A protein surface that mixes nonpolar patches, backbone polar groups and charged side chains poses a matching problem. A binder has to cover the greasy parts while offering partners to the polar groups it takes away from water. Here the surface belonged to a MogA/MoaB family molybdenum cofactor biosynthesis protein from Methanobrevibacter, and the binder was a helical miniprotein of 72 residues. All structures and binding effects below came from computation, not measurement.

Target: MQSETSKQHQNESSKDITCGVITLSDSRKSKKVDLSGKYISEEIESRYTLTERILIPDEKDALINAIEEMISKSTDVILTTGGTGLDTRDITVETVESLFEKKLDGFGEIFRMKSYEEIGSAALLSRATAGIYKKCIIFSMPGSPNAVKTALEIIIDELPHFVHHVKK

Starting binder: NEYEEIKEDILEEIRETMEKAEMYMRLYEEAGGDEGKRELAASFIREKLLDIKFLFELYMKAQAEEEEEEAQ

Predicted structure:
């Protein structure tokens, strides 16, 4: 018979997930001032395995190539920050949503709800999205420090559960 | 050292974020009686202030980590 200790051990091993972090910014020097990417990476490393952290320009092909490379390394979760505004150069949301096999509408809805509680009507202009592509879960969030903090509060501790559902 | 670079990067981001908040404060003034524009400007001001608050928390974290390492 299977004991309670055995079940707890199996649940704890599900936290062996791999994550990649992508920052989108048009400035190559921003790697030293990429505080949002650094914060995401530190939160991931304190809990899970960070396989790669990269900075890319706000370009559709660069983002797709980075995602495909991380997926080729069997990355379970990709977190992107930046490029989610409303300018023509903001291409993140449209790019990742074009890849999604299934969209996780709840992430963007909860992100905007929490943002609205904090800041009010500017949250209506905030774009955040999540979805599944080739067995990988992609979360895309705005690049500001507070937006990253809010996004991680929603998802960081639940990532193993999300990965489990995707991989079964 | 690495802590000094991180703290300086945070301070620069705070300065830049404060400049954005000041821009939205001017938009708030320019909105006059247009309640929609005024509330939107206030919303962006709140966002920048929250960014600054979190950046200060990151600064304090870096300072605390530096002090712990020096005590070892």
């Amino acid at each position: 018979m299977q004991s309670e200790t055995s079940k707890q051990h199996q649940n704890e091993s599900s936290k062996d997930i791999t994550c990649g972090v992508i920052t989108l910014s048009d400035s190559r020097k921003s790697k030293k001032v990429d505080l949002s990417g650094k914060y995401i990476s530190e939160e991931i490393e304190s809990r899970y395995t960070l396989t790669e952290r990269i900075l890319i320009p706000d370009e559709k092909d660069a983002l797709i190539n980075a995602i495909e490379e991380m997926i080729s390394k069997s990355t379970d979760v990709i977190l992107t920050t930046g490029g989610t505004g409303l300018d023509t150069r903001d291409i993140t949301v449209e790019t990742v949503e074009s890849l999604f096999e299934k969209k996780l509408d709840g992430f963007g809805e909860i992100f905007r709800m929490k943002s609205y509680e904090e800041i009010g009507s500017a949250a209506l202009l905030s774009r955040a999205t999540a979805g599944i592509y080739k067995k990988c879960i992609i979360f895309s969030m705005p690049g500001s420090p507070n937006a990253v903090k809010t996004a991680l509060e929603i998802i960081i501790d639940e990532l193993p559960h999300f990965v489990h559902h995707v991989k079964k | 050292n690495e802590y000094e670079e991180i703290k300086e990067d945070i301070l620069e981001e705070i300065r830049e974020t404060m400049e954005k908040a000041e821009m939205y404060m001017r938009l708030y003034e320019e909105a006059g009686g247009d309640e929609g524009k005024r509330e939107l400007a206030a919303s962006f001001i709140r966002e920048k202030l929250l960014d600054i608050k979190f950046l200060f928390e990151l600064y304090m974290k870096a300072q605390a980590e530096e002090e712990e390492e020096e005590a070892q």

Each trial altered the current lead, initially the starting binder. Residues belong to the binder unless identified as the target's.

Trial 1 made D9G/E47V. In helix 1, D9 had rested on the target's V33, and in helix 2, E47 on the target's I119. The pair appeared strongly detrimental to predicted binding. V47 kept its contact, but G9 made no steady one. Glycine may have cost both packing and helix stability.

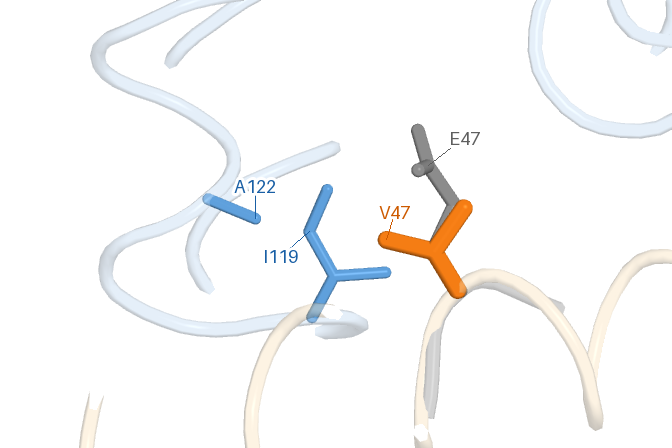
E47V near target I119 and A122, with the old side chain gray, the new one orange and target residues blue. Each close-up shows one of several predicted models, with close polar atoms joined by dashes; the description keeps to bonds found in a majority of the models.

Trial 2 made L40Y/E57L in helix 2. L40 had packed against the target's A122, while E57 grazed the target's K149. Probably, the modelled binder now held less tightly. Y40 only brushed the target, L57 had no lasting contact, and S43 lost hydrogen bonds to the backbone of target I119 and S121. The bulky ring may have disturbed that region.

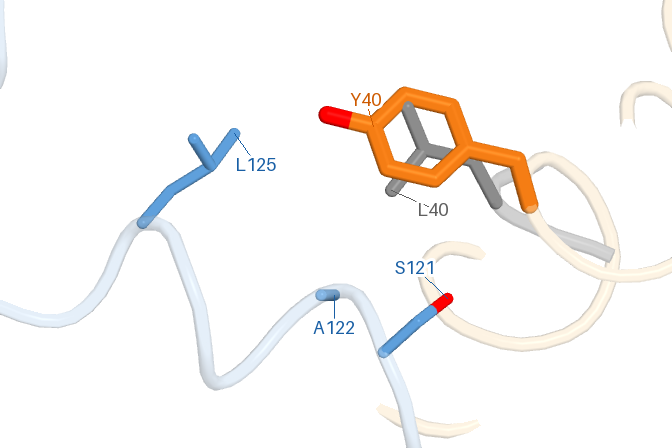
L40Y near target S121, A122 and L125.

Trial 3 made E13D/L55A. E13, in helix 1, had lain against the target's L35, and L55, in helix 2, against the target's P145. Next to the current lead, this variant was predicted to bind far worse. D13 kept its contact and paired with the target's R28, but A55 no longer reached the proline. Lost nonpolar packing was a plausible cause.

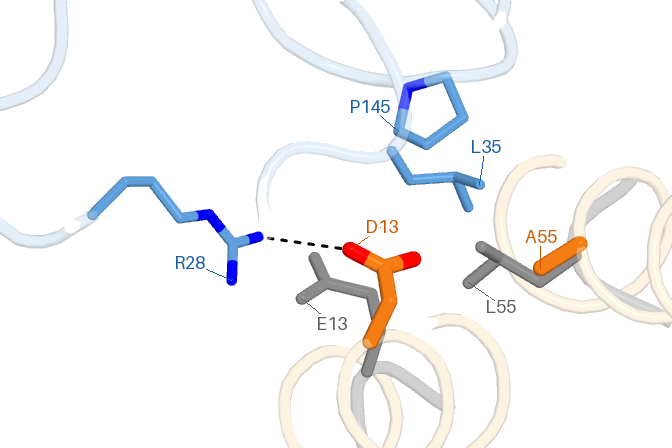
E13D and L55A with target R28, L35 and P145.

Trial 4 made S43H/R46K in helix 2. S43 had hydrogen-bonded to the backbone of target I119, S121 and A122, and R46 to that of target I119. The substitutions appeared severely detrimental to computed binding. No reliable bound arrangement emerged. Histidine may have been too large for the serine's place, and lysine lacks arginine's broad hydrogen-bonding group.

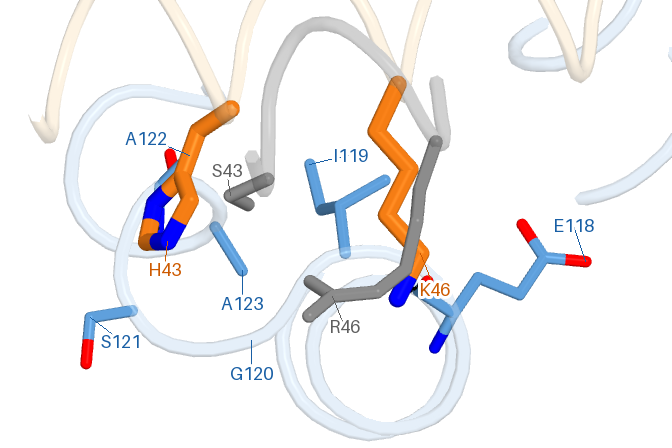
S43H and R46K beside target residues E118 to A123.

Trial 5 made D51N/F54V/K61R in helix 2. D51 had bonded to the backbone of target N146, F54 had covered target Y39, P145 and K149, and K61 had paired with target E42. Probably, these changes left the modelled binder holding more tightly, and it became the current lead. N51 kept its bond and touched target P145, while V54 added target N146 to its contacts. R61 lay on target Y39 and formed salt bridges with target E42 and E43. L55 and L58 now reached target L35, so the smaller valine may have let the helix settle, although no substitution was tested alone.

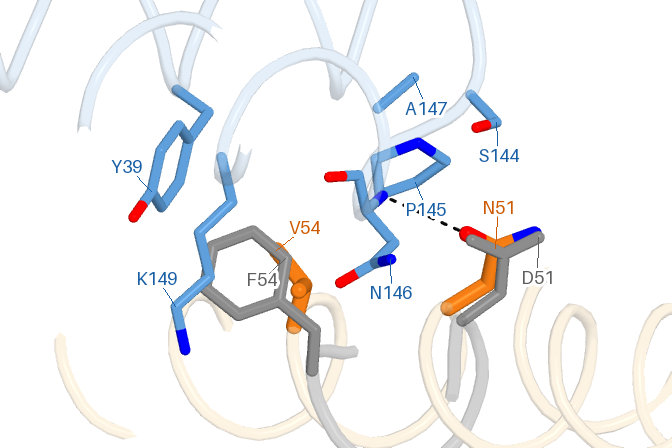
F54V and D51N among target Y39, S144, P145, N146 and K149.

Trial 6 made L40N/S43E/E57R. In the current lead, L40 barely met the target, S43 held its backbone bonds, and E57 paired with the target's K149. Against that design, predicted binding was far worse. The complex could not be modelled with confidence. Glutamate may have crowded the target backbone, and R57 would have brought positive charge toward a lysine.

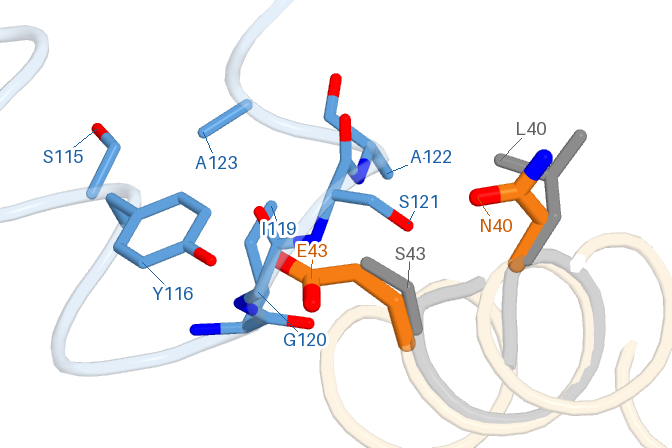
S43E and L40N laid onto the earlier design's pose, near target I119 to A123.

Trial 7 made E12N/R46H. E12, in helix 1, had no stable contact, while R46 both packed against and bonded to the target's I119. The pair appeared detrimental to predicted binding. H46 bonded to the backbone of target E118 instead, and E13 and E16 lost salt bridges to target K32. Histidine perhaps could not replace the packing of arginine's long chain.

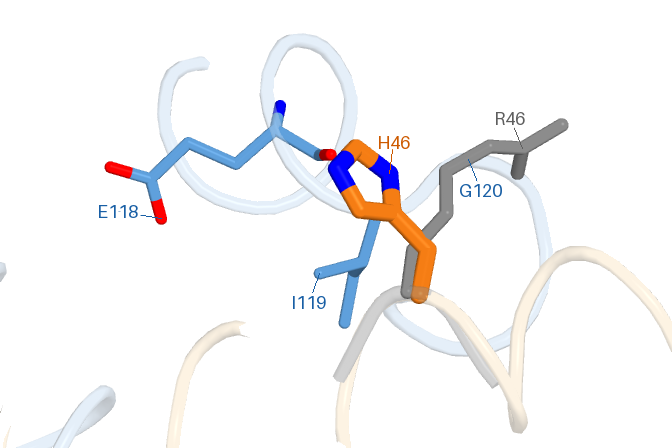
R46H beside target E118, I119 and G120.

Trial 8 made V54R/L58H. Both original side chains had touched the target's Y39, with V54 also against target P145, N146 and K149, and L58 against target L35. Probably, the computed grip became much weaker. No trustworthy placement was found. Polar groups likely suited this largely nonpolar patch poorly, especially an arginine near the target's lysine.

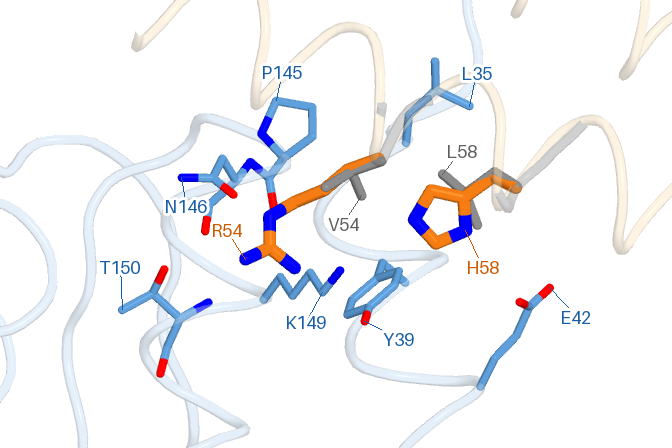
V54R and L58H laid onto the earlier design's pose, near target L35, Y39, P145 and K149.

Trial 9 made E16Y/L50M. E16, in helix 1, had paired with the target's K32, and L50, in helix 2, had packed against target E118 and N146. Compared with the current lead, the variant was expected to bind worse. Y16 found no steady partner, M50 retained only target N146, and E13 also lost its bridge to target K32. Either lost charge pairing or looser packing could have been responsible.

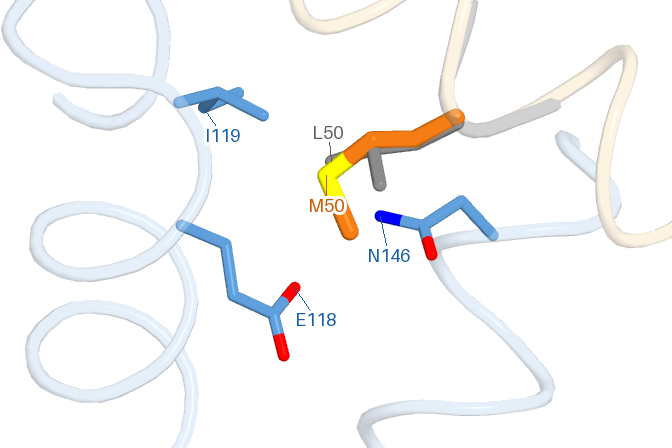
L50M with target E118, I119 and N146.

Trial 10 made E13D/N51F/L55A. E13 had touched target K32 and L35, N51 had bonded to the backbone of target N146, and L55 had spanned target L35 and P145. The combination appeared highly detrimental to modelled binding. Its position on the target was uncertain. Phenylalanine's side chain could not supply the hydrogen bond, and the other substitutions had already fared badly together.

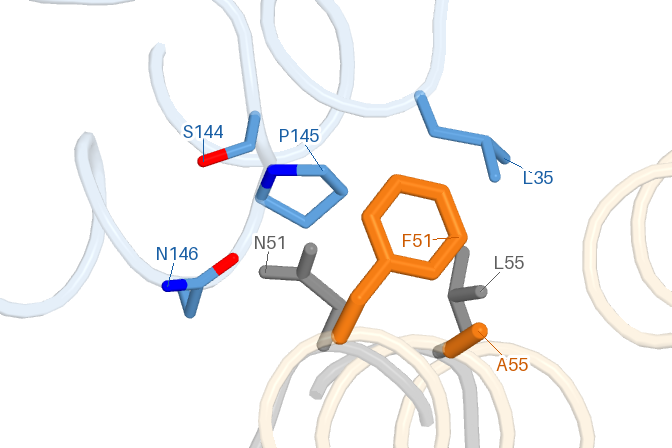
N51F and L55A with target L35, S144, P145 and N146.

Trial 11 made F44V/R46H in helix 2. F44 had covered target A122 and L125, and R46 had engaged target I119. Probably, the pair loosened binding in the prediction. V44 merely skimmed target A122, while H46 again shifted to the backbone of target E118. Both replacements seemed too short to preserve the packing.

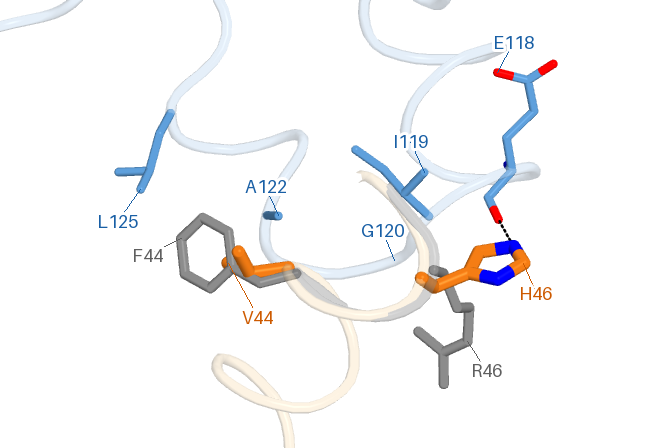
R46H and F44V with target E118, I119, A122 and L125.

Trial 12 made E35A/N51D in helix 2. E35 had no persistent contact, and N51 touched target P145 and bonded to the backbone of target N146. Next to the current lead, the variant was predicted to bind better, and it took over that role. D51, the starting residue restored, kept those contacts and added a hydrogen bond to target S144. A carboxylate often suits the start of a helix, as the target presented here. A35 stayed off the interface but might have helped by stabilizing its own helix.

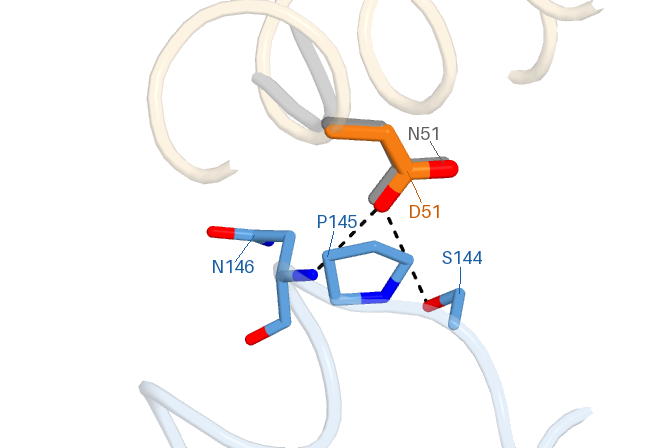
N51D beside target S144, P145 and N146.

Trial 13 made I10L/D51N. I10, in helix 1, had packed against the target's L35, and D51 had bonded to target S144 and N146. The pair appeared very detrimental to predicted binding. L10 kept its contact, but N51 lost the bond to target S144. That loss may have contributed, though such modest contact changes hardly explained so large a drop.

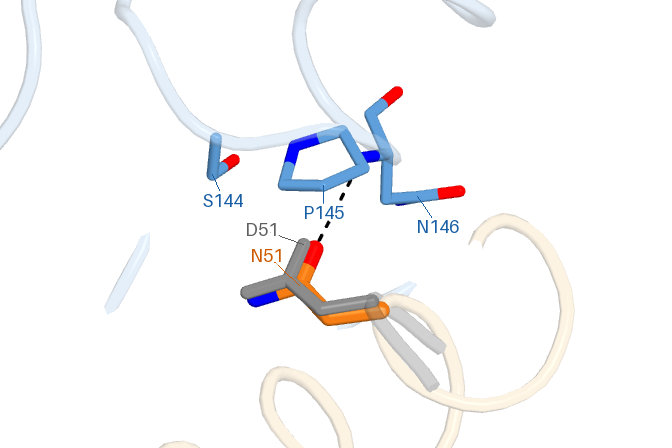
D51N with target S144, P145 and N146.

Trial 14 made I10L/D51N/L58F, adding a substitution at L58, which had bridged target L35 and Y39. Probably, the modelled binder was left holding far less tightly. N51 kept only its backbone bond, and F58 traded target L35 for target P145. V54 lost target Y39 and L55 lost target L35, suggesting that the ring displaced its neighbors.

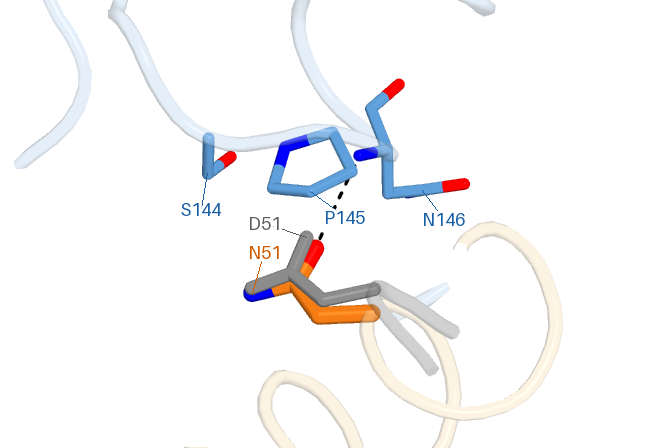
D51N near target S144, P145 and N146.

Trial 15 made D51N/L58F, changing the same partners of target S144 and Y39 but retaining I10. Relative to the current lead, computed binding was worse. N51 again lacked the bond to target S144, and although F58 touched target L35, Y39 and P145, V54 and L55 lost packing as before. The drop was smaller than in trial 14, which implicated I10L in that background.

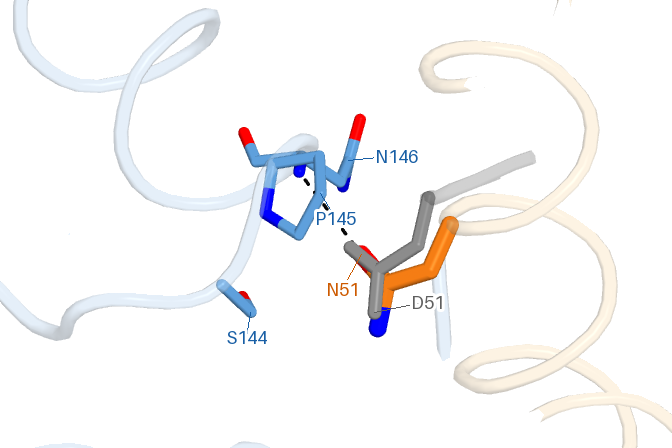
D51N alongside target S144, P145 and N146.

Trial 16 made N1S/I10L/M18Q. Of the terminal N1 and helix 1's I10 and M18, only I10 had steadily touched the target, at its L35. The set appeared detrimental to predicted binding. L10 still met that leucine and the others stayed clear, so the contacts offered no explanation.

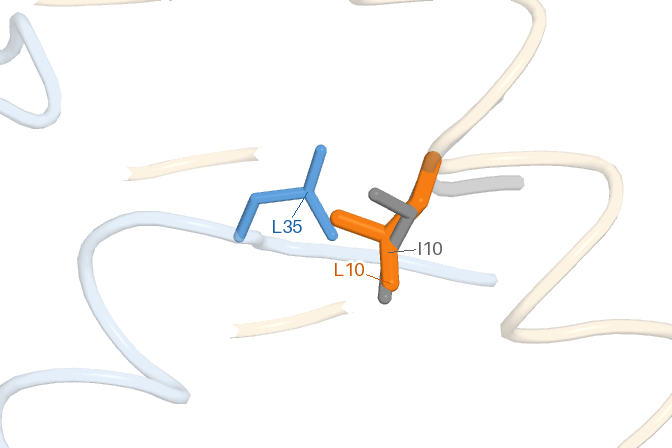
I10L against target L35.

Trial 17 made E47S/E57R/R61W. E47 had rested on target I119, E57 had paired with target K149, and R61 with target E42 and E43. Probably, the changes left modelled binding weaker. S47 kept its contact, R57 hydrogen-bonded to target Y39, and W61 lay across target Y39, E42 and E43. The new contacts apparently did not compensate for the lost salt bridges, and D51 also lost its bond to target S144.

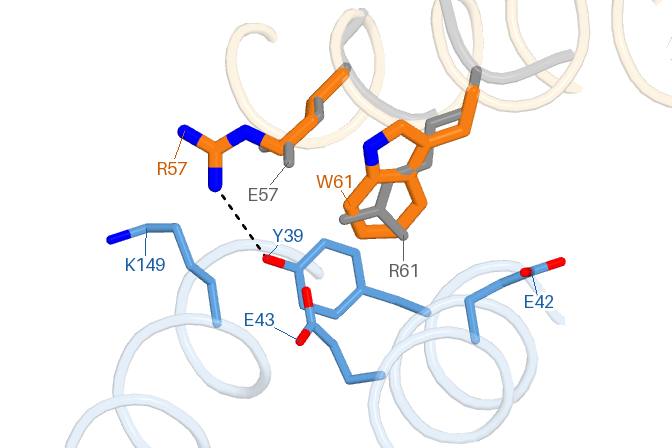
R61W and E57R with target Y39, E42, E43 and K149.

Trial 18 made I10L/F44L. I10 had sat against target L35, and F44 across target A122 and L125. Beside the current lead, this variant was predicted to bind worse. L10 kept its partner, but L44 fell short of target L125. The ring's reach may have mattered, although I10L clouded the comparison.

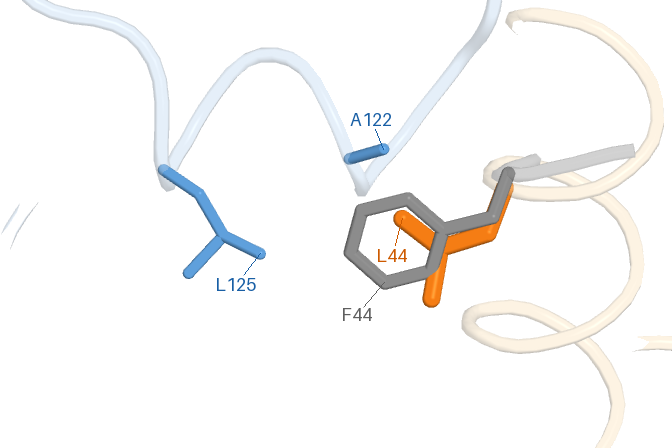
F44L with target A122 and L125.

The best design overall came from trial 12 and differed from the start by E35A/F54V/K61R. Its interface was modelled with confidence, and it was predicted to bind better than the starting binder.

Final binder: NEYEEIKEDILEEIRETMEKAEMYMRLYEEAGGDAGKRELAASFIREKLLDIKVLFELYMRAQAEEEEEEAQ

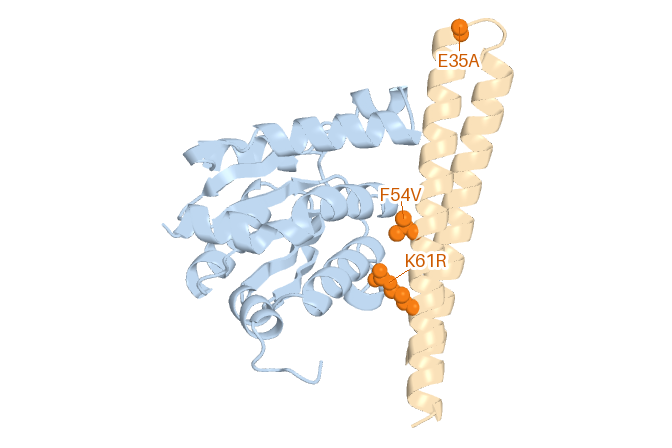
The final complex, with the target pale blue, the binder pale orange and side chains that differ from the start as orange spheres.

Since substitutions came in groups, the lessons for single positions remained inferences. The predictions favored a binder anchored chiefly by helix 2, with small, polar S43 and long R46 bonding to the backbone around target I119 to A122. They favored aromatic F44 reaching target L125, L50 against target E118 and N146, and D51 bonding to target S144 and N146. Over the target's L35, Y39 and P145, they favored aliphatic packing from I10, V54, L55 and L58. At the edge they favored opposite charges, with E57 facing target K149 and R61 facing target E42 and E43. They argued against large side chains at position 43, a ring at 58, arginine at 54, shorter residues at 44, 46 and 55, and even the conservative swap to leucine at 10.